Engineer: The target is a ubiquitin-like domain-containing protein from Bacillota, possibly just one domain of it: MSKIYLEVQVPGNAKTYEFAADSAMSVSKVKKQFIAQISAVEGREIFADPGQVLFCSKGLEGLLQDGEILGEVGVRSGDTIILL

The starting design is a 93-residue minibinder: SLIEVEMKQEKDGSLTVTIRASKKKRKSGIILYQGLKNNFEGLQKEGINVSVSLEILEDDDEDDDGKVEFSLQEIVDLIKNVIATVKKIFGLN

Computed backbone of the complex, before any changes:
């Protein structure tokens, strides 16, 4: 199974979430899923343009590109993702 | 090695946040700018009159501190601090 668990930090609302992701998915798809889940939890849209949100990995110390696949670039369960 | 964040409240009550980054910190400045812009767009939807701009300094005075760019965590911390300050200015939590 390619399921991984990630800590997702959102500095804009000063909150942290834990979400599961499929490590075989692209950054763009995972980003959209996380943003949708955050909006559902908060009851409002946090990000005006989800496509422009920066998807950052603390473990990899870098920005991830929309076309990259999480597992292929080295995102692992327990990593911290920061949405900017 | 200079990134400066200036906040100016205009006469109409709007807030302009200007990021000034040296050439050596250009990448860090761009990430800071984009992160703030994204988060400010959310605040603007809630009626908060704030904007951000980026200025890359053409200054040739090389600050030789040995650092190339800010780490990701340093940029994130700066974004958090700026957002918190903006919220305080507009009386938000």
């Amino acid at each position: 199974m390619s399921k991984i668990y990630l800590e997702v930090q959102v500095p804009g609302n000063a909150k942290t979430y834990e979400f599961a992701a499929d490590s075989a998915m692209s950054v763009s798809k995972v980003k959209k899923q996380f943003i949708a889940q955050i909006s559902a939890v908060e009851g409002r849209e946090i990000f005006a343009d989800p496509g422009q949100v920066l998807f950052c990995s603390k473990g990899l110390e870098g920005l991830l590109q929309d076309g990259e696949i999480l597992g292929e670039v080295g995102v692992r369960s327990g990593d911290t993702i920061i949405l900017l | 090695s200079l990134i400066e964040v200036e906040m100016k409240q205009e006469k109409d009550g709007s807030l302009t946040v200007t990021i000034r980054a040296s050439k050596k910190k250009r990448k860090s400045g761009i990430i800071l700018y984009q992160g703030l812009k994204n988060n400010f767009e959310g605040l603007q939807k809630e009626g908060i009159n704030v904007s951000v701009s980026l200025e890359i300094l053409e200054d040739d005075d090389e600050d030789d501190d040995g650092k190339v760019e800010f780490s990701l965590q340093e940029i994130v911390d700066l974004i958090k601090n700026v957002i918190a300050t903006v919220k305080k200015i507009f009386g938000l939590n």

How does it sit?

Analyst: The complexes are computer models, so every structure and binding outcome here is predicted rather than measured. Two binder helices meet the target. On helix 1, Gln34 rests on target Leu54, while Asn38 packs against target Gln52 and Leu84 and hydrogen-bonds to their backbones. Lys45 touches target Ala48, and Glu46 forms a salt bridge with target Arg44. On helix 2, Leu72, Val76, Ile79 and Lys80 meet target Cys56, Ile82, Leu84 and Pro11, respectively, and Lys87 hydrogen-bonds to the backbone of target Gly12.

Engineer: Is the I31V mutant a better binder than the starting design?

Analyst: Yes, it's predicted to be better. On helix 1, Ile31 only grazes target Leu54 and Leu84, whereas valine settles against target Leu63. The shorter side chain probably fits this hydrophobic patch more comfortably. This mutant becomes the template, the best design so far, on which further edits are made.

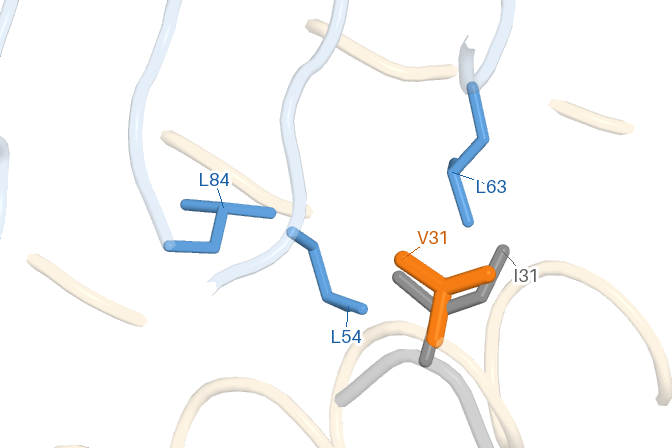
The I31V edit, with the old side chain gray, the new one orange, and target Leu54, Leu63 and Leu84 blue. These views use one predicted model apiece and draw its polar contacts as dashes; the text follows the consensus of the predictions, so the two can differ.

Engineer: Does V76I impair binding?

Analyst: Yes, predicted binding is impaired. Val76 on helix 2 contacts target Pro11 and Ile82. Isoleucine keeps only Ile82, and binder Leu72 loses its own contact with that residue. The added bulk may disturb the local packing, and the template keeps valine.

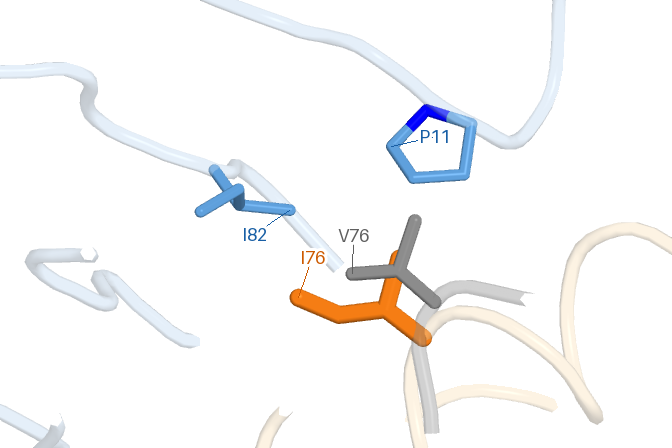
The V76I edit beside target Pro11 and Ile82.

Engineer: Is G42A likely to gain or lose affinity?

Analyst: It's predicted to gain a great deal. Gly42 on helix 1 brushes target Ala48; alanine also reaches Ile46 and Phe47 in that loop, though lightly. Elsewhere, binder Gln73 gains a hydrogen bond to target Lys58. These modest contacts hardly explain so large a gain, so alanine may also steady the helix. G42A joins the template.

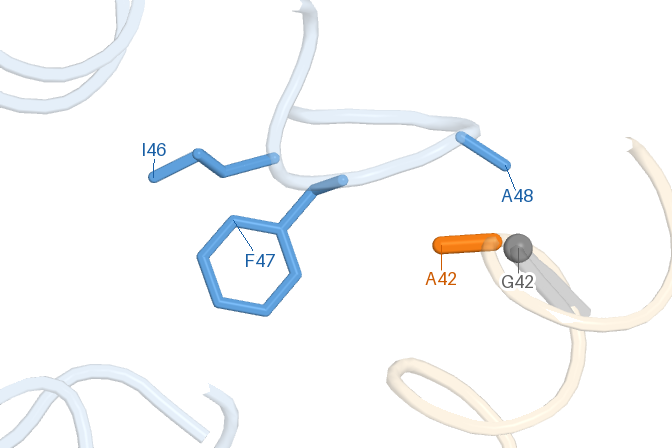
The G42A edit with target Ile46, Phe47 and Ala48.

Engineer: Does I83M make a better binder than the template?

Analyst: Yes, the models favor it. Both side chains lie against target Gly12 from helix 2. Binder Lys87 regains its backbone hydrogen bond to Gly12, missing in the template, while binder Gln73 loses its bond to target Lys58. Flexible methionine may adapt better to this loop. I83M is carried forward with I31V and G42A.

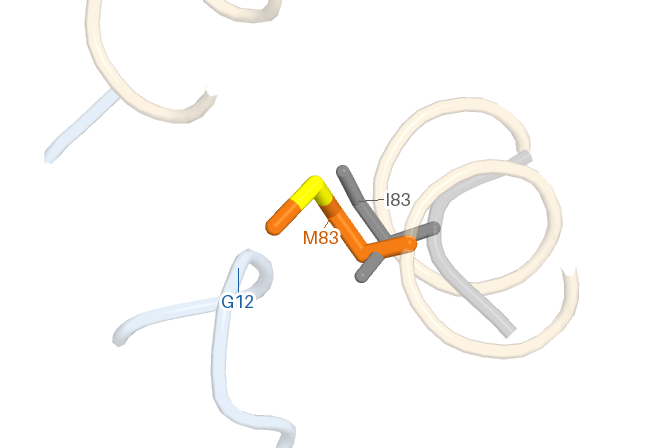
The I83M edit next to target Gly12.

Engineer: Does K80F weaken binding?

Analyst: No, predicted binding is left intact. Binder Lys80 leans on target Pro11, and phenylalanine meets target Ala14 instead. That looks like an even trade, so the template keeps lysine.

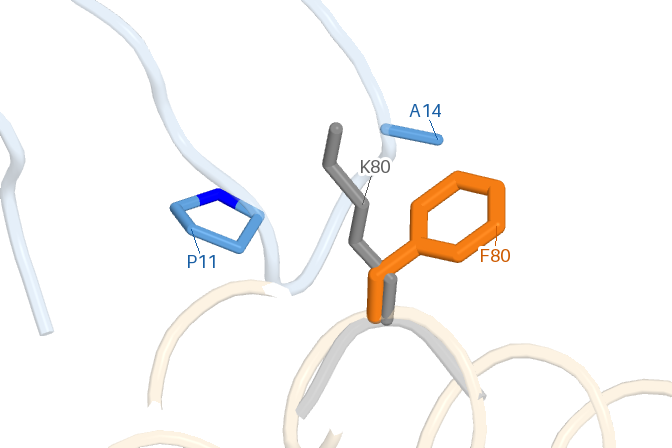
The K80F edit with target Pro11 and Ala14.

Engineer: Would K80E gain or lose affinity?

Analyst: Likely neither; computed affinity holds. Glutamate touches target Pro11 as lysine does, while binder Leu72 picks up target Glu61 and binder Gln73 hydrogen-bonds to target Lys58. Charge at position 80 seems to matter little. The template is unchanged.

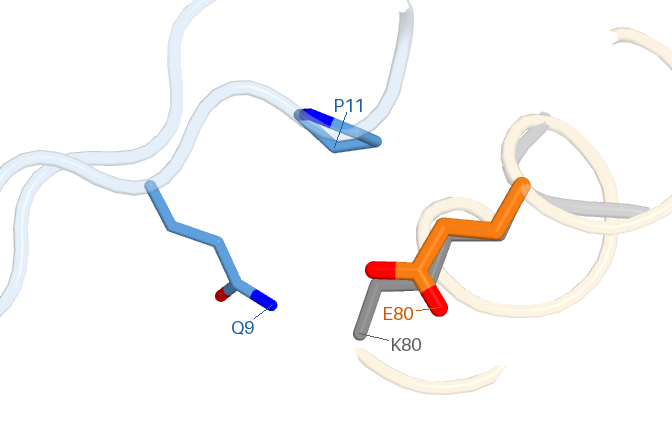
The K80E edit near target Gln9 and Pro11.

Engineer: Is the N38S mutant a better binder?

Analyst: No, it's predicted to be poorer. Binder Asn38 nestles against target Phe47, Gln52 and Leu84, hydrogen-bonding to the backbones of the latter two. Serine loses those bonds and only skims target Phe47, Val53 and Leu84. Its hydroxyl probably cannot span the gap that the longer amide bridges, so asparagine stays.

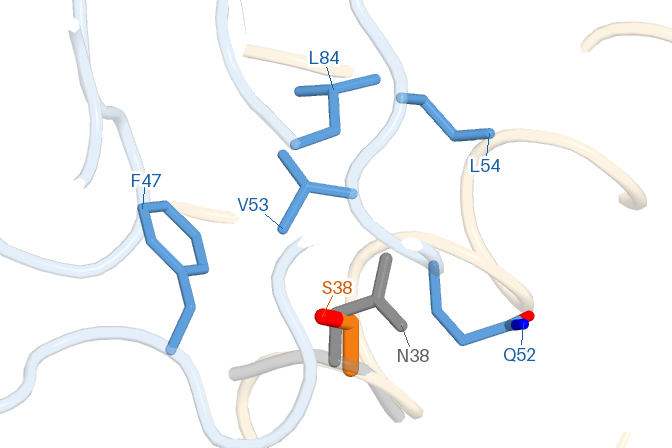
The N38S edit among target Phe47, Gln52, Val53, Leu54 and Leu84.

Engineer: Does K87Q impair binding?

Analyst: No, modelled binding is about the same. Binder Lys87 bonds to the backbone of target Gly12 but sits near another positive charge, target Arg44. Glutamine gives up the bond and scarcely reaches Gly12, though relief from repulsion may compensate. The template retains lysine.

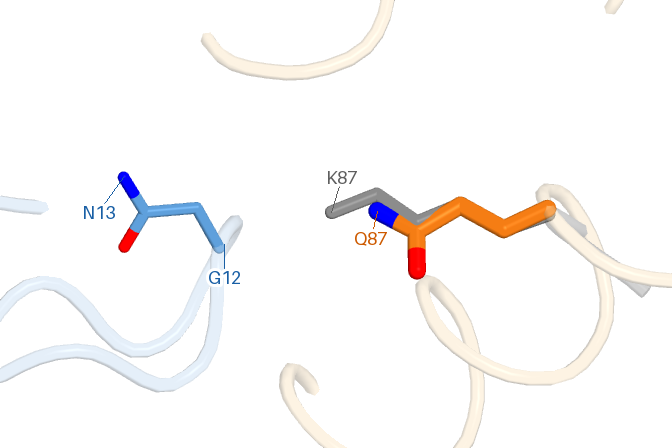
The K87Q edit beside target Gly12 and Asn13.

Engineer: Assess whether N38V is likely to gain or lose affinity.

Analyst: A large loss is predicted. The mutant cannot be placed reliably on the target, so its contacts are unknown. Valine's side chain cannot replace the hydrogen bonds from binder Asn38 to target Gln52 and Leu84. Since serine costs less, a branched, nonpolar group may be especially awkward beside those polar backbone atoms. Asn38 remains.

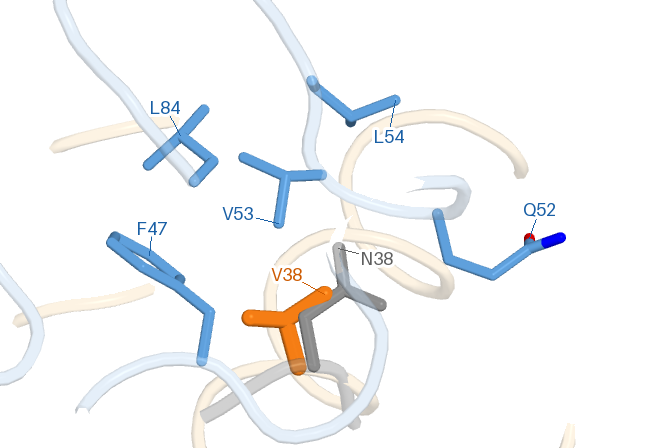
The N38V edit with target Phe47, Gln52, Val53, Leu54 and Leu84.

Engineer: Does the Q34M mutant bind better than the template?

Analyst: No, they're predicted to be on par. Glutamine and methionine both rest on target Leu54, which suggests that reach matters more here than the amide. Binder Asn38 loses its packing against target Phe47 and Leu84 without evident cost. The edit is not kept.

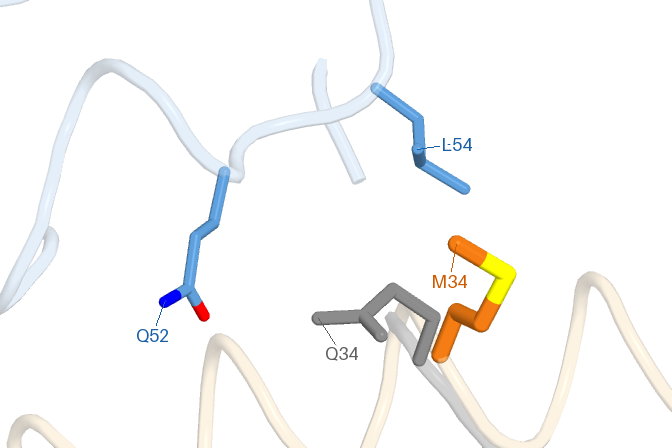
The Q34M edit near target Gln52 and Leu54.

Engineer: Is binding impaired by I79V?

Analyst: No, it's expected to stay intact. Like binder Ile79, valine contacts both Pro11 and Leu84 on the target, so the extra carbon appears dispensable. The template keeps isoleucine.

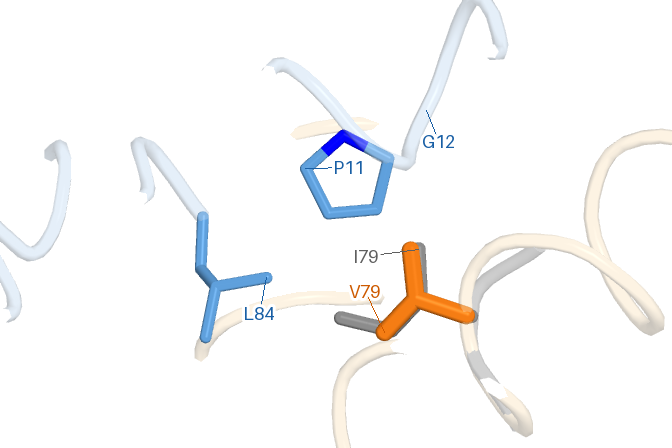
The I79V edit with target Pro11, Gly12 and Leu84.

Engineer: Should I79T raise or lower affinity?

Analyst: Probably neither, according to the models. Threonine keeps target Pro11 but lets go of target Leu84, which binder Ile75 now contacts. Binder Leu72 gains target Glu61, binder Gln73 bonds to target Lys58, and binder Asn38 loses target Phe47. These shifts may balance out, and the template stands.

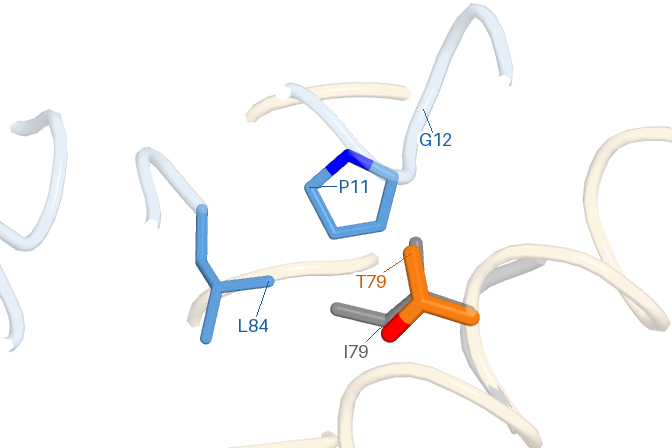
The I79T edit beside target Pro11, Gly12 and Leu84.

Engineer: Is the V31S mutant a better binder?

Analyst: No, it's predicted to be far poorer. Binder Val31 sits against target Leu63, whereas the serine mutant has no dependable bound arrangement. A small polar group is presumably a poor partner for the target's leucines, which would explain why both valine and isoleucine are accommodated. Valine stays.

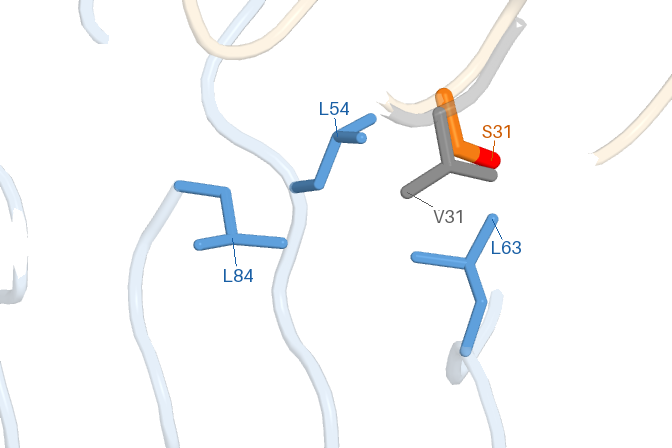
The V31S edit with target Leu54, Leu63 and Leu84.

Engineer: Does G35A impair binding?

Analyst: Yes, computed binding suffers. Gly35 on helix 1 makes only glancing contact with target Leu84. Alanine packs against it, but binder Asn38 loses both its packing and its backbone hydrogen bond there. The methyl seems to take up room needed for that close approach, so the template keeps glycine.

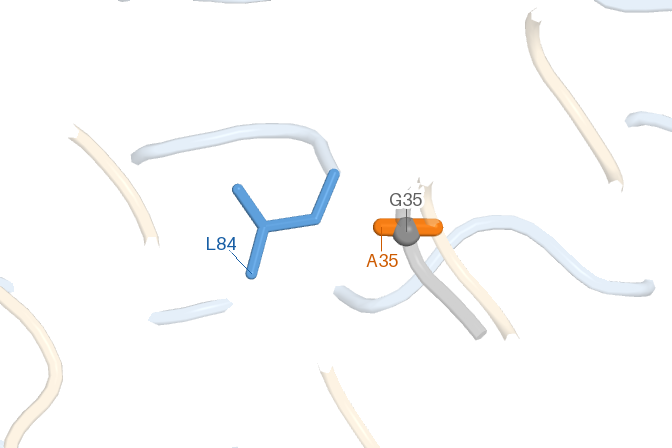
The G35A edit next to target Leu84.

Engineer: Is I79L likely to gain or lose affinity?

Analyst: Likely neither; predicted affinity holds. Leucine retains target Pro11 and drops target Leu84. As with threonine, touching Leu84 from this position appears optional. The template is unchanged.

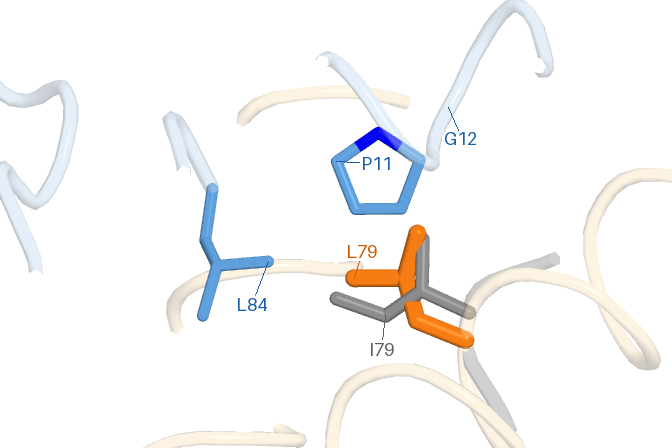
The I79L edit near target Pro11, Gly12 and Leu84.

Engineer: Does I79F make a better binder?

Analyst: No, a much poorer one in the predictions. Phenylalanine keeps isoleucine's contacts with target Pro11 and Leu84 and adds target Gly12. However, binder Val31 loses target Leu63, and binder Asn38 no longer packs against target Phe47 and Leu84. The ring may wedge helix 1 away in a manner the smaller side chains do not. Isoleucine stays.

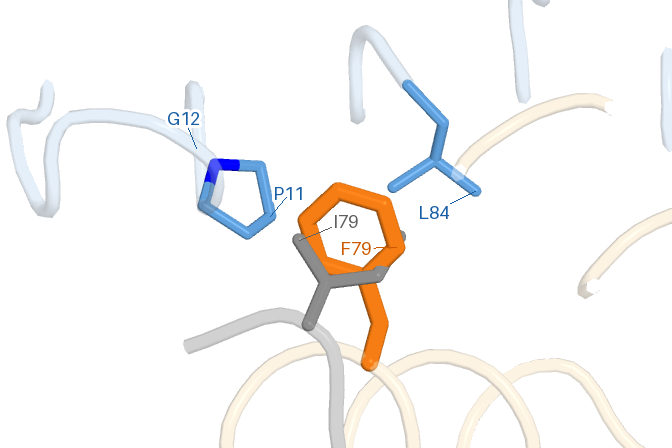
The I79F edit among target Pro11, Gly12 and Leu84.

Engineer: Which design ranks highest overall?

Analyst: The I31V/G42A/I83M mutant, predicted to bind far better than the starting design, with a confidently modelled interface. Its sequence is: SLIEVEMKQEKDGSLTVTIRASKKKRKSGIVLYQGLKNNFEALQKEGINVSVSLEILEDDDEDDDGKVEFSLQEIVDLIKNVMATVKKIFGLN

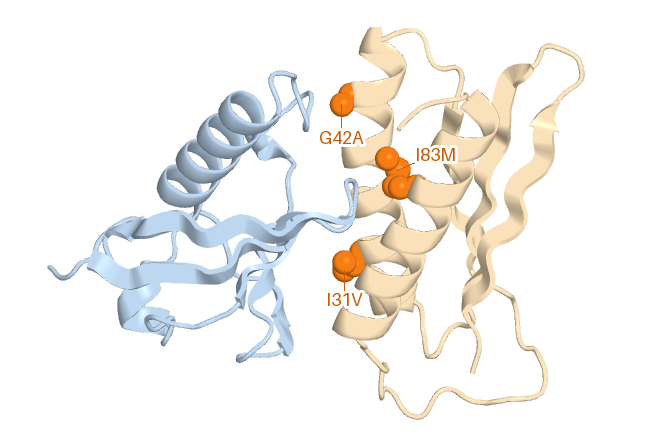
The whole final complex, with the target pale blue, the binder pale orange and the I31V/G42A/I83M side chains as orange spheres.

Engineer: What does this target want from a binder?

Analyst: The predictions favor closely fitted nonpolar side chains over the target's strands, together with hydrogen bonds to its backbone. On binder helix 1, that means valine at 31 against target Leu63, asparagine at 38 bridging target Gln52 and Leu84, glycine at 35 to leave room, and alanine at 42, which rests on target Phe47 in the final complex.

On binder helix 2, they favor valine at 76 against target Pro11 and Ile82, and methionine at 83 over target Gly12. Position 79 accepts isoleucine, valine, leucine or threonine, while positions 34, 80 and 87 tolerate the replacements tried.

The models disfavor serine at 31, replacing the amide at 38, extra bulk at 35 or 76, and phenylalanine at 79. A larger side chain can add a contact of its own and still lower predicted affinity, apparently by costing other residues theirs.